Engineer: The target is a peptidase C39 domain-containing protein from Chloroflexota, possibly just one domain, and the binder is a nanobody.

Target: MKLSVTHFRQQQPYTCLVTCVRMILAYAGQDHTEDELSNAFNTIPMWGTQPEAVISGLETLGYHGLWFENAGLERLFDLLNHGWPVIVFLRAADLPHGHTGIHAIVIIGIEGNDILYLDPTVEKELHLDIPLFLVAWANLGNQGMVAWI

Starting nanobody: QVQLQESGGGLVQTGGSLRLSCKASGRFFRLSDMAWSRQAPGKQREFVASISLSGDTTYYSGSVKGRFTVSRDNAKETVYLQMNDLKPEDSAVYYCAANRLEDDDPSGFGKIYWGRGTQVTVSS

Co-folded model of the target and the binder:
């Protein structure tokens, strides 16, 4: 199954999480620019954006968010099946095209033995083998984030 | 641990100037990349300015660029925000922040230390 999430590319090297939230909000019918969300989430150049600042910024914008840890594939599947794209955090180096540092991506589906995702650094939908994804996800504590109206 | 203490806030008229200071202290204190953010009543905390550990690299929000200057004195463990040509929309609590990429956060995001804030009020 796959959710129809519009892909956005991050405009700054430190805005991966902001861009992931932008994609999730657009999926929920709420259109925002990266600059608007960066301001709302207190993004600091080169420092990036703290997940707790996203949660508080979403509340100030009139939305809701949940930042969670220690999740499993079952939780991810449940969220996707209920129509919720999921932001996950992992080391960029654990992705086939990855760079260095902590990175955020948007999980949009599971098909066969693949996780389907959108990465703010590239222009296309990507896949990752589920076992490889689970290792990468576990390296940062199986963290995820969802947002809703 | 790092403790940050802002000072220099107050009441000033439109067009006036203020200089904020943020002194860092703590048992294992090291100066890090430093930033200023601000929060007006009913608004989100927003980025104002940041400065690298060396002092060579600075960033400013568009709303303050050209009017505010961030600087630091590492020997005094202090960062400054010089605020010129102040406007009523600059009224806020100003917070100092330090970015410590330390090992005590299991999420891996590092730990940002925030000061208690200093009030700046710009009257028209």
């Amino acid at each position: 199954m796959k959710l129809s999430v519009t892909h956005f590319r991050q405009q700054q090297p430190y805005t991966c999480l902001v861009t992931c939230v932008r994609m999730i909000l657009a999926y929920a019918g709420q259109d925002h620019t990266e600059d608007e969300l960066s301001n709302a989430f207190n993004t600091i150049p080169m420092w990036g954006t703290q997940p707790e600042a996203v949660i508080s910024g979403l509340e100030t914008l009139g939305y809701h968010g949940l930042w969670f840890e220690n999740a499993g594939l079952e939780r991810l599947f449940d969220l996707l099946n209920h129509g919720w794209p999921v932001i996950v955090f992992l080391r960029a180096a654990d992705l086939p095209h990855g760079h260095t540092g902590i990175h955020a991506i948007v999980i949009i589906g599971i098909e066969g033995n693949d996780i389907l995702y959108l990465d703010p650094t590239v222009e296309k939908e990507l896949h990752l083998d589920i076992p490889l994804f689970l290792v990468a996800w576990a390296n940062l504590g199986n963290q995820g984030m969802v947002a809703w109206i | 641990q790092v403790q940050l203490q802002e000072s220099g806030g107050g009441l000033v008229q439109t067009g006036g100037s203020l200089r904020l200071s943020c002194k860092a202290s703590g048992r294992f204190f090291r100066l890090s990349d430093m930033a200023w953010s601000r929060q007006a009543p009913g608004k989100q905390r927003e980025f104002v300015a940041s400065i690298s550990l060396s002092g060579d690299t600075t960033y400013y929000s568009g709303s303050v660029k050209g009017r505010f200057t961030v600087s630091r004195d590492n020997a005094k463990e202090t960062v400054y925000l010089q605020m010129n040509d102040l406007k009523p929309e600059d009224s806020a609590v100003y917070y100092c922040a330090a970015n410590r990429l330390e090992d005590d956060d299991p999420s891996g995001f590092g730990k940002i230390y925030w000061g208690r804030g200093t009030q700046v009020t710009v009257s028209s």

What is the site like?

Analyst: It centres on a target loop carrying N42, I44, P45, M46, W47 and Q50, beside a hydrophobic patch of P51, F89 and I102. Numbering runs sequentially along each chain, without an antibody scheme. All structures and outcomes here are computed predictions, not measurements.

Engineer: Each candidate mutates the baseline, the best nanobody so far. Does D33->Y + Y59->R weaken binding?

Analyst: Yes, predicted binding falls sharply. In the baseline, binder D33 in CDR1 touches target W47, and binder Y59 in CDR2 rests on target P45 and M46. The candidate has no reliable pose, so neither mutation can be singled out.

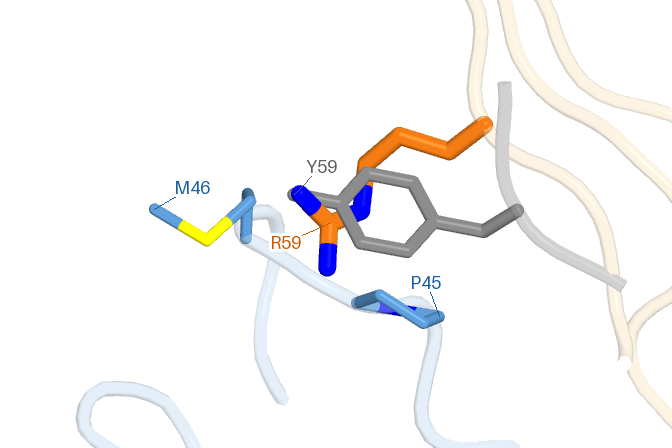
Y59->R beside target P45 and M46, with the old side chain gray, the new one orange and target residues blue. In every panel, a dashed line is a polar contact in that particular model; the text goes by what most predictions agree on, which may be fewer bonds.

Engineer: Would you expect Y59->M + F109->E to destabilise the complex?

Analyst: Yes, severe destabilisation is predicted, with no dependable pose. Binder F109 in CDR3 normally covers the target's hydrophobic patch. A charge there is plausibly costly, though losing the binder's Y59 ring may also matter.

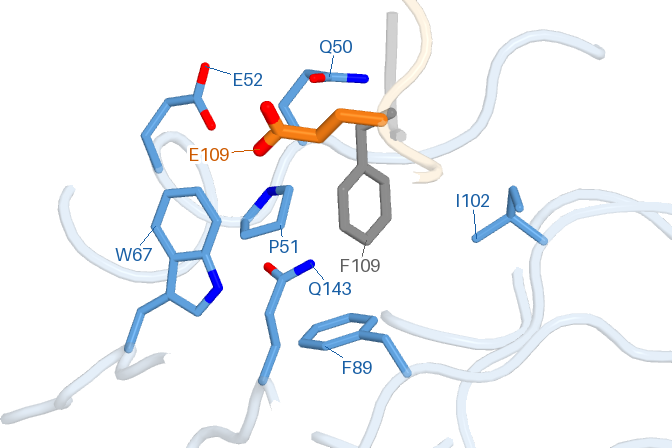
F109->E among target residues including P51, F89 and I102.

Engineer: Up, down, or flat: binding after D105->R + P106->T?

Analyst: Down, in the prediction. Neither original CDR3 residue holds a steady contact. Afterwards the arginine only grazes target R91 and the threonine stays unengaged, so contacts don't explain the drop.

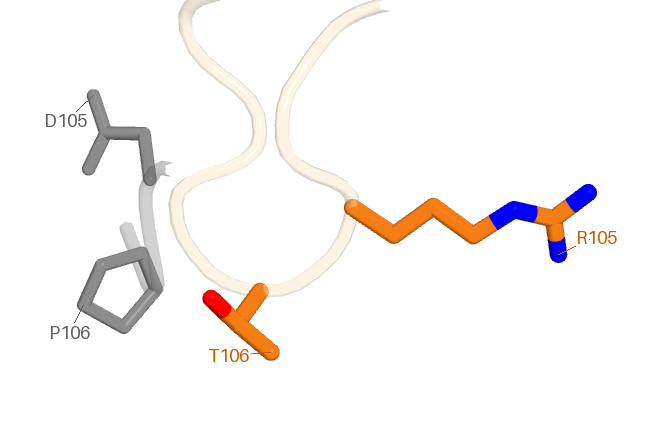
D105->R + P106->T, with no target residue near enough to draw.

Engineer: Classify binding after Y59->H + I112->L as increased, decreased, or unchanged.

Analyst: Greatly decreased, as modelled. Binder I112 in CDR3 lies against target W47 and Q50, but the candidate cannot be placed confidently. Leucine branches differently, and histidine is smaller and more polar than tyrosine; either could disturb the fit.

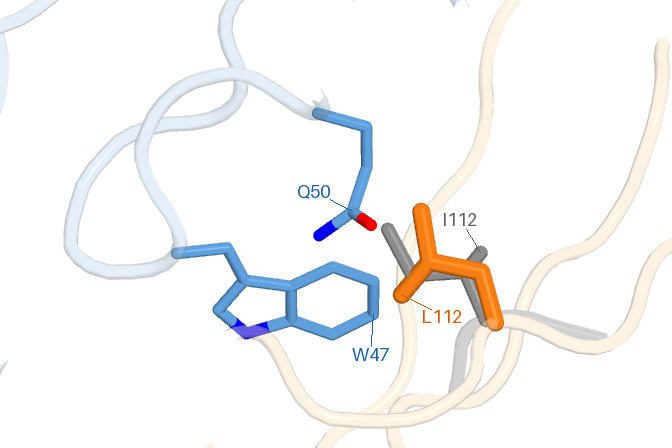
I112->L beside target W47 and Q50.

Engineer: Say what Y59->G + S107->E does to the interaction.

Analyst: It loosens the predicted interaction drastically, leaving no trustworthy pose. Glycine removes the side chain covering target P45 and M46. Binder S107 in CDR3 only skims target I102, L140 and Q143, and glutamate's share of the loss is unknown.

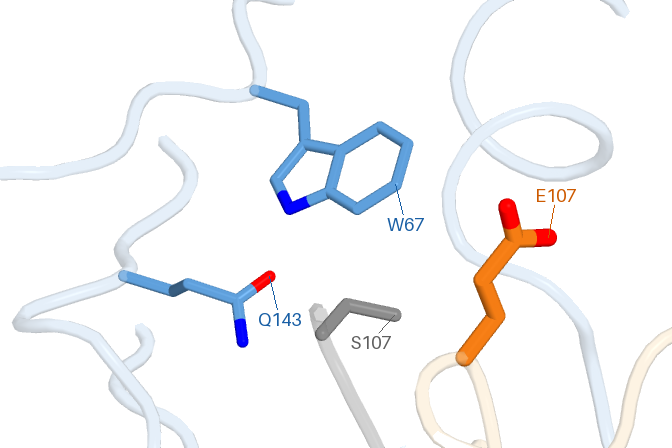
S107->E laid onto the baseline pose, near target W67 and Q143.

Engineer: Is F109->V + G110->K something I'd regret ordering, binding-wise?

Analyst: Not really; predicted binding is about the same, so the baseline stays. Valine keeps target I102 but gives up P51 and F89, while lysine loses glycine's faint touch on target Q50. Apparently a smaller hydrophobic residue can serve at binder 109, at least in this pairing.

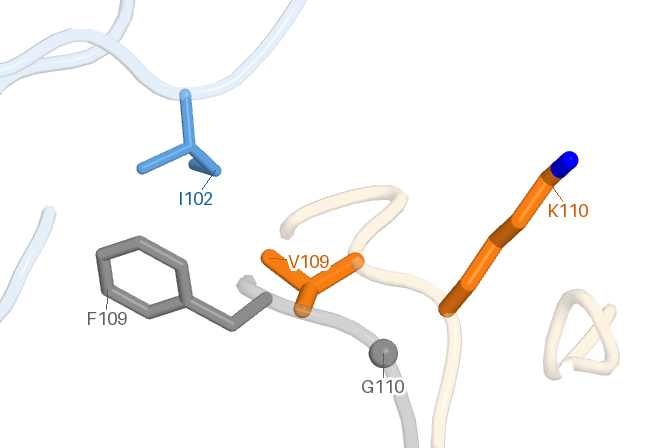
F109->V + G110->K near target I102, with the old binder laid onto the new pose.

Engineer: Does D105->Y + S107->G weaken binding?

Analyst: Yes, it is predicted to. The tyrosine finds no steady partner, and the glycine brushes only target Q143. Binder G110 gains a backbone hydrogen bond to target Q50, yet that doesn't rescue the candidate. Extra loop flexibility is one possible cost.

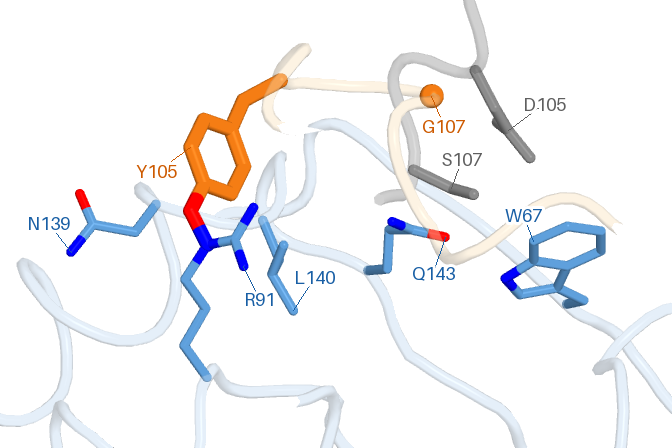
D105->Y + S107->G with target W67, R91, N139, L140 and Q143.

Engineer: Would you expect A35->V + F109->Y to destabilise the complex?

Analyst: Yes, the modelled complex is much less stable, and its pose is uncertain. Binder A35 in CDR1 nestles against target I44 and W47, where valine may not fit. Tyrosine also brings a hydroxyl to the target's hydrophobic patch, so either could be responsible.

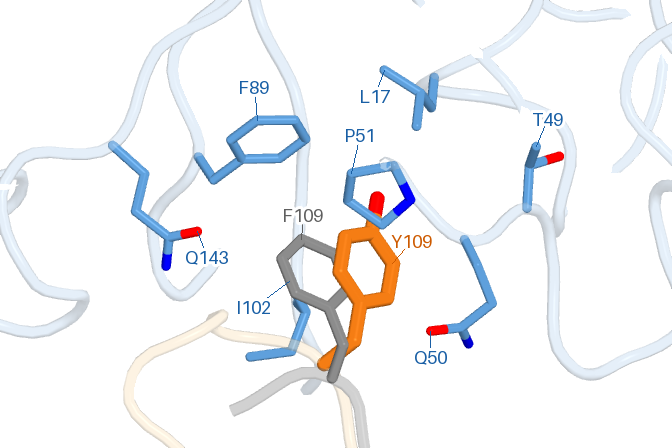
F109->Y among target residues including P51, F89 and I102.

Engineer: Up, down, or flat after P106->D + I112->F?

Analyst: Predicted binding is up, and this becomes the baseline. Binder F112 keeps target W47 and Q50 and also reaches I44. Binder framework W114 now meets target I44 too, and binder G110 makes a backbone hydrogen bond to target Q50. The aspartate has no steady contact, so better filling by the ring is the likelier explanation, though it isn't isolated.

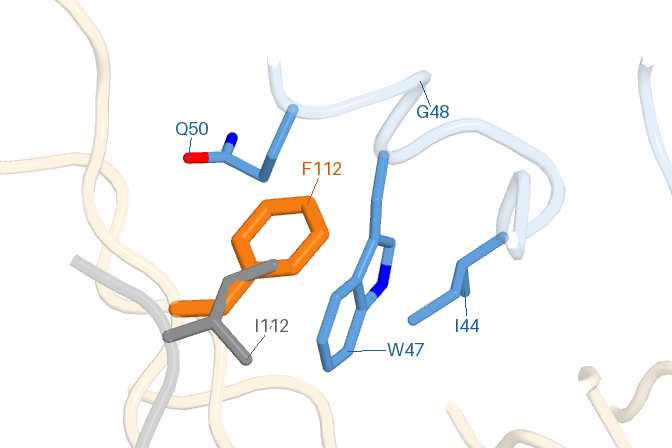
I112->F beside target I44, W47, G48 and Q50.

Engineer: How would you classify the effect of A35->V + A97->S?

Analyst: A large decrease in computed binding, without a credible pose. Both binder alanines touch target W47, with A97 doing so from CDR3. Both candidates containing A35->V fare badly, which suggests crowding, although serine's polarity could contribute here.

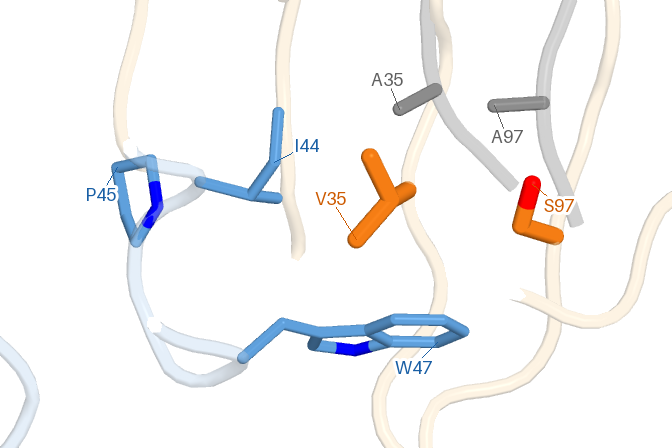
A35->V + A97->S beside target I44, P45 and W47.

Engineer: Say what A97->L + S107->D does to the interaction.

Analyst: It loosens it, as modelled. Leucine still meets target W47, but binder A35 and W114 lose target I44, and binder R45 loses target N42, as though the bulk pushes the surfaces apart. Binder S107's backbone hydrogen bond to target Q143, present in this baseline, also gives way to glancing contacts with target L140 and Q143.

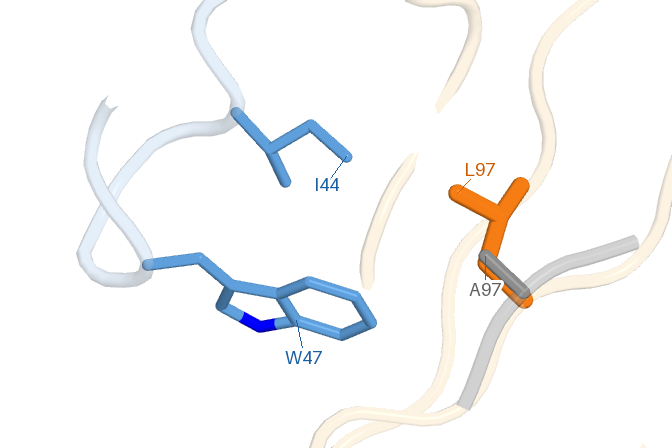
A97->L beside target I44 and W47.

Engineer: Would I regret ordering F109->V + F112->V?

Analyst: Probably; predicted binding gets far worse, with no settled pose. The binder loses its rings against both the hydrophobic patch and target I44, W47 and Q50. Since F109->V is tolerated in the earlier pairing, suspicion falls on shrinking 112, or both together.

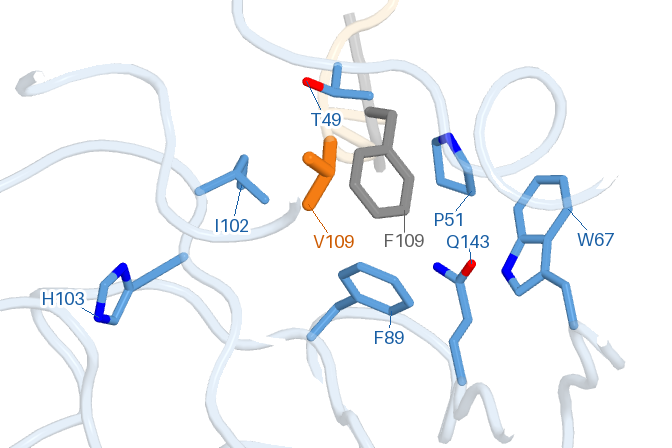
F109->V among target residues including P51, W67, F89 and I102.

Engineer: Does D33->Y + Y59->L weaken binding?

Analyst: Yes, heavily in the prediction, and no convincing pose emerges. Tyrosine might crowd target W47, while leucine lacks a flat face for target P45 and M46. Their effects can't be separated.

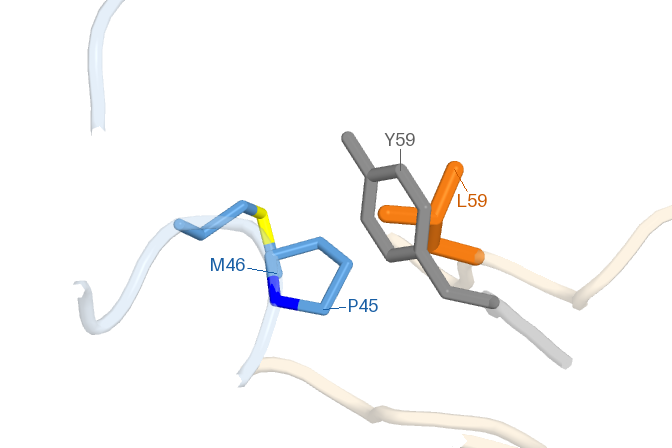
Y59->L beside target P45 and M46.

Engineer: Would you expect N99->H + L101->R to destabilise the complex?

Analyst: No, it is predicted to be stabilised, and both CDR3 mutations join the baseline. Histidine touches target W47 as asparagine does, perhaps with a better-matched ring surface. Arginine just reaches target M46, whereas leucine has no steady contact. Either could help.

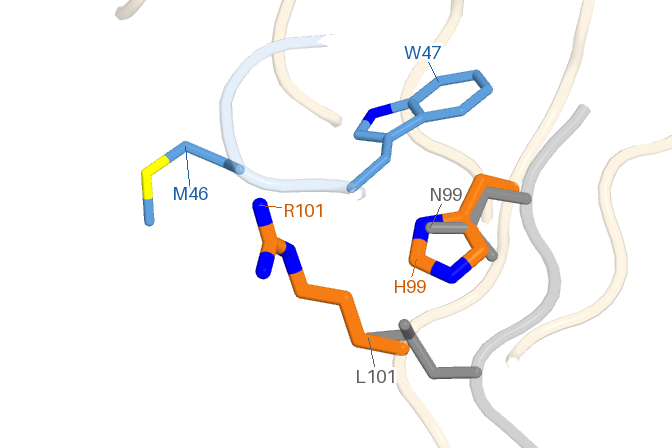
N99->H + L101->R beside target M46 and W47.

Engineer: Up, down, or flat: binding after M34->I + Y59->V?

Analyst: Down, as computed. Binder 34 in CDR1 grazes target W47 either way. Valine holds target P45 but loses M46, consistent with its shorter reach. Binder framework Q44 also loses the hydrogen bonds it makes in this baseline to target S56 and the backbone of target A53.

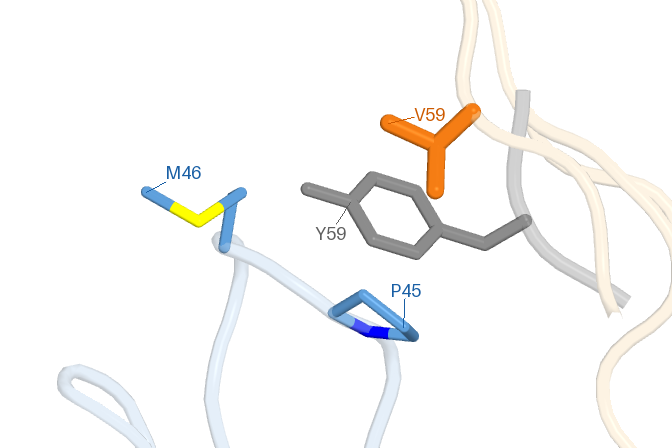
Y59->V beside target P45 and M46.

Engineer: Classify the effect of L53->R + G110->A on binding.

Analyst: Increased, by prediction, so both are kept. Binder 53 in CDR2 has no steady contact before or after. Alanine preserves the backbone hydrogen bond to target Q50, while binder F109 gains contact with target W67 and Q143. Alanine may steady the loop, but an arginine contribution can't be excluded.

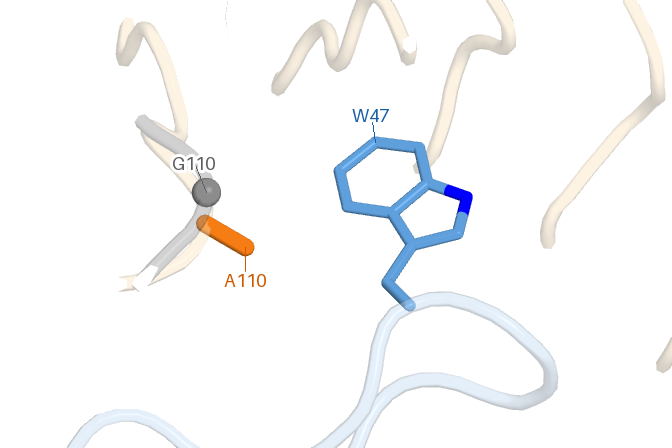
G110->A near target W47.

Engineer: Which design is best overall?

Analyst: The one carrying L53->R + N99->H + L101->R + P106->D + G110->A + I112->F. Its predicted binding is far better than the start's, with a confidently modelled interface in which binder D106 now meets target R91.

Final nanobody: QVQLQESGGGLVQTGGSLRLSCKASGRFFRLSDMAWSRQAPGKQREFVASISRSGDTTYYSGSVKGRFTVSRDNAKETVYLQMNDLKPEDSAVYYCAAHRREDDDDSGFAKFYWGRGTQVTVSS

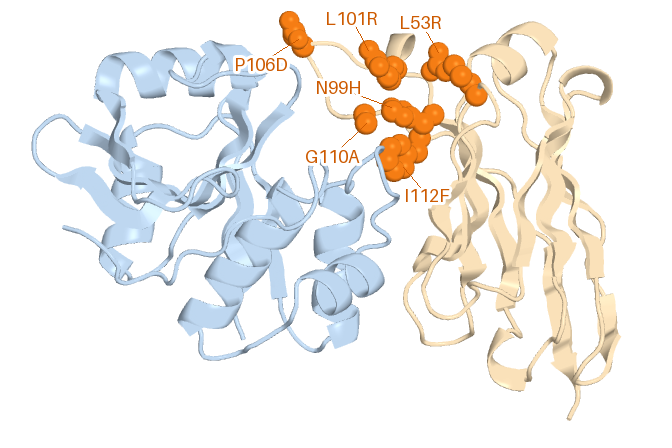
The final complex, with the target pale blue, the binder pale orange and side chains that differ from the start as orange spheres.

Engineer: So what does this target want from a binder?

Analyst: The predictions favor a close fit around target W47: small alanines at binder 35 and 97, rings at 99 and 112, and D33 alongside. They favor tyrosine at binder 59 over target P45 and M46, a hydrophobic side chain at binder 109, and alanine at binder 110, its backbone bonded to target Q50. The framework takes part too: binder S37 and F47 hydrogen-bond to target N42, binder Q44 to target S56, and binder W114 covers target I44.

They disfavor candidates that replace binder Y59, enlarge 33, 35 or 97, put a charge or hydroxyl at 109, shrink 109 and 112 together, or alter D105 or S107. Every mutation comes paired with another, so these preferences for single positions remain inferences.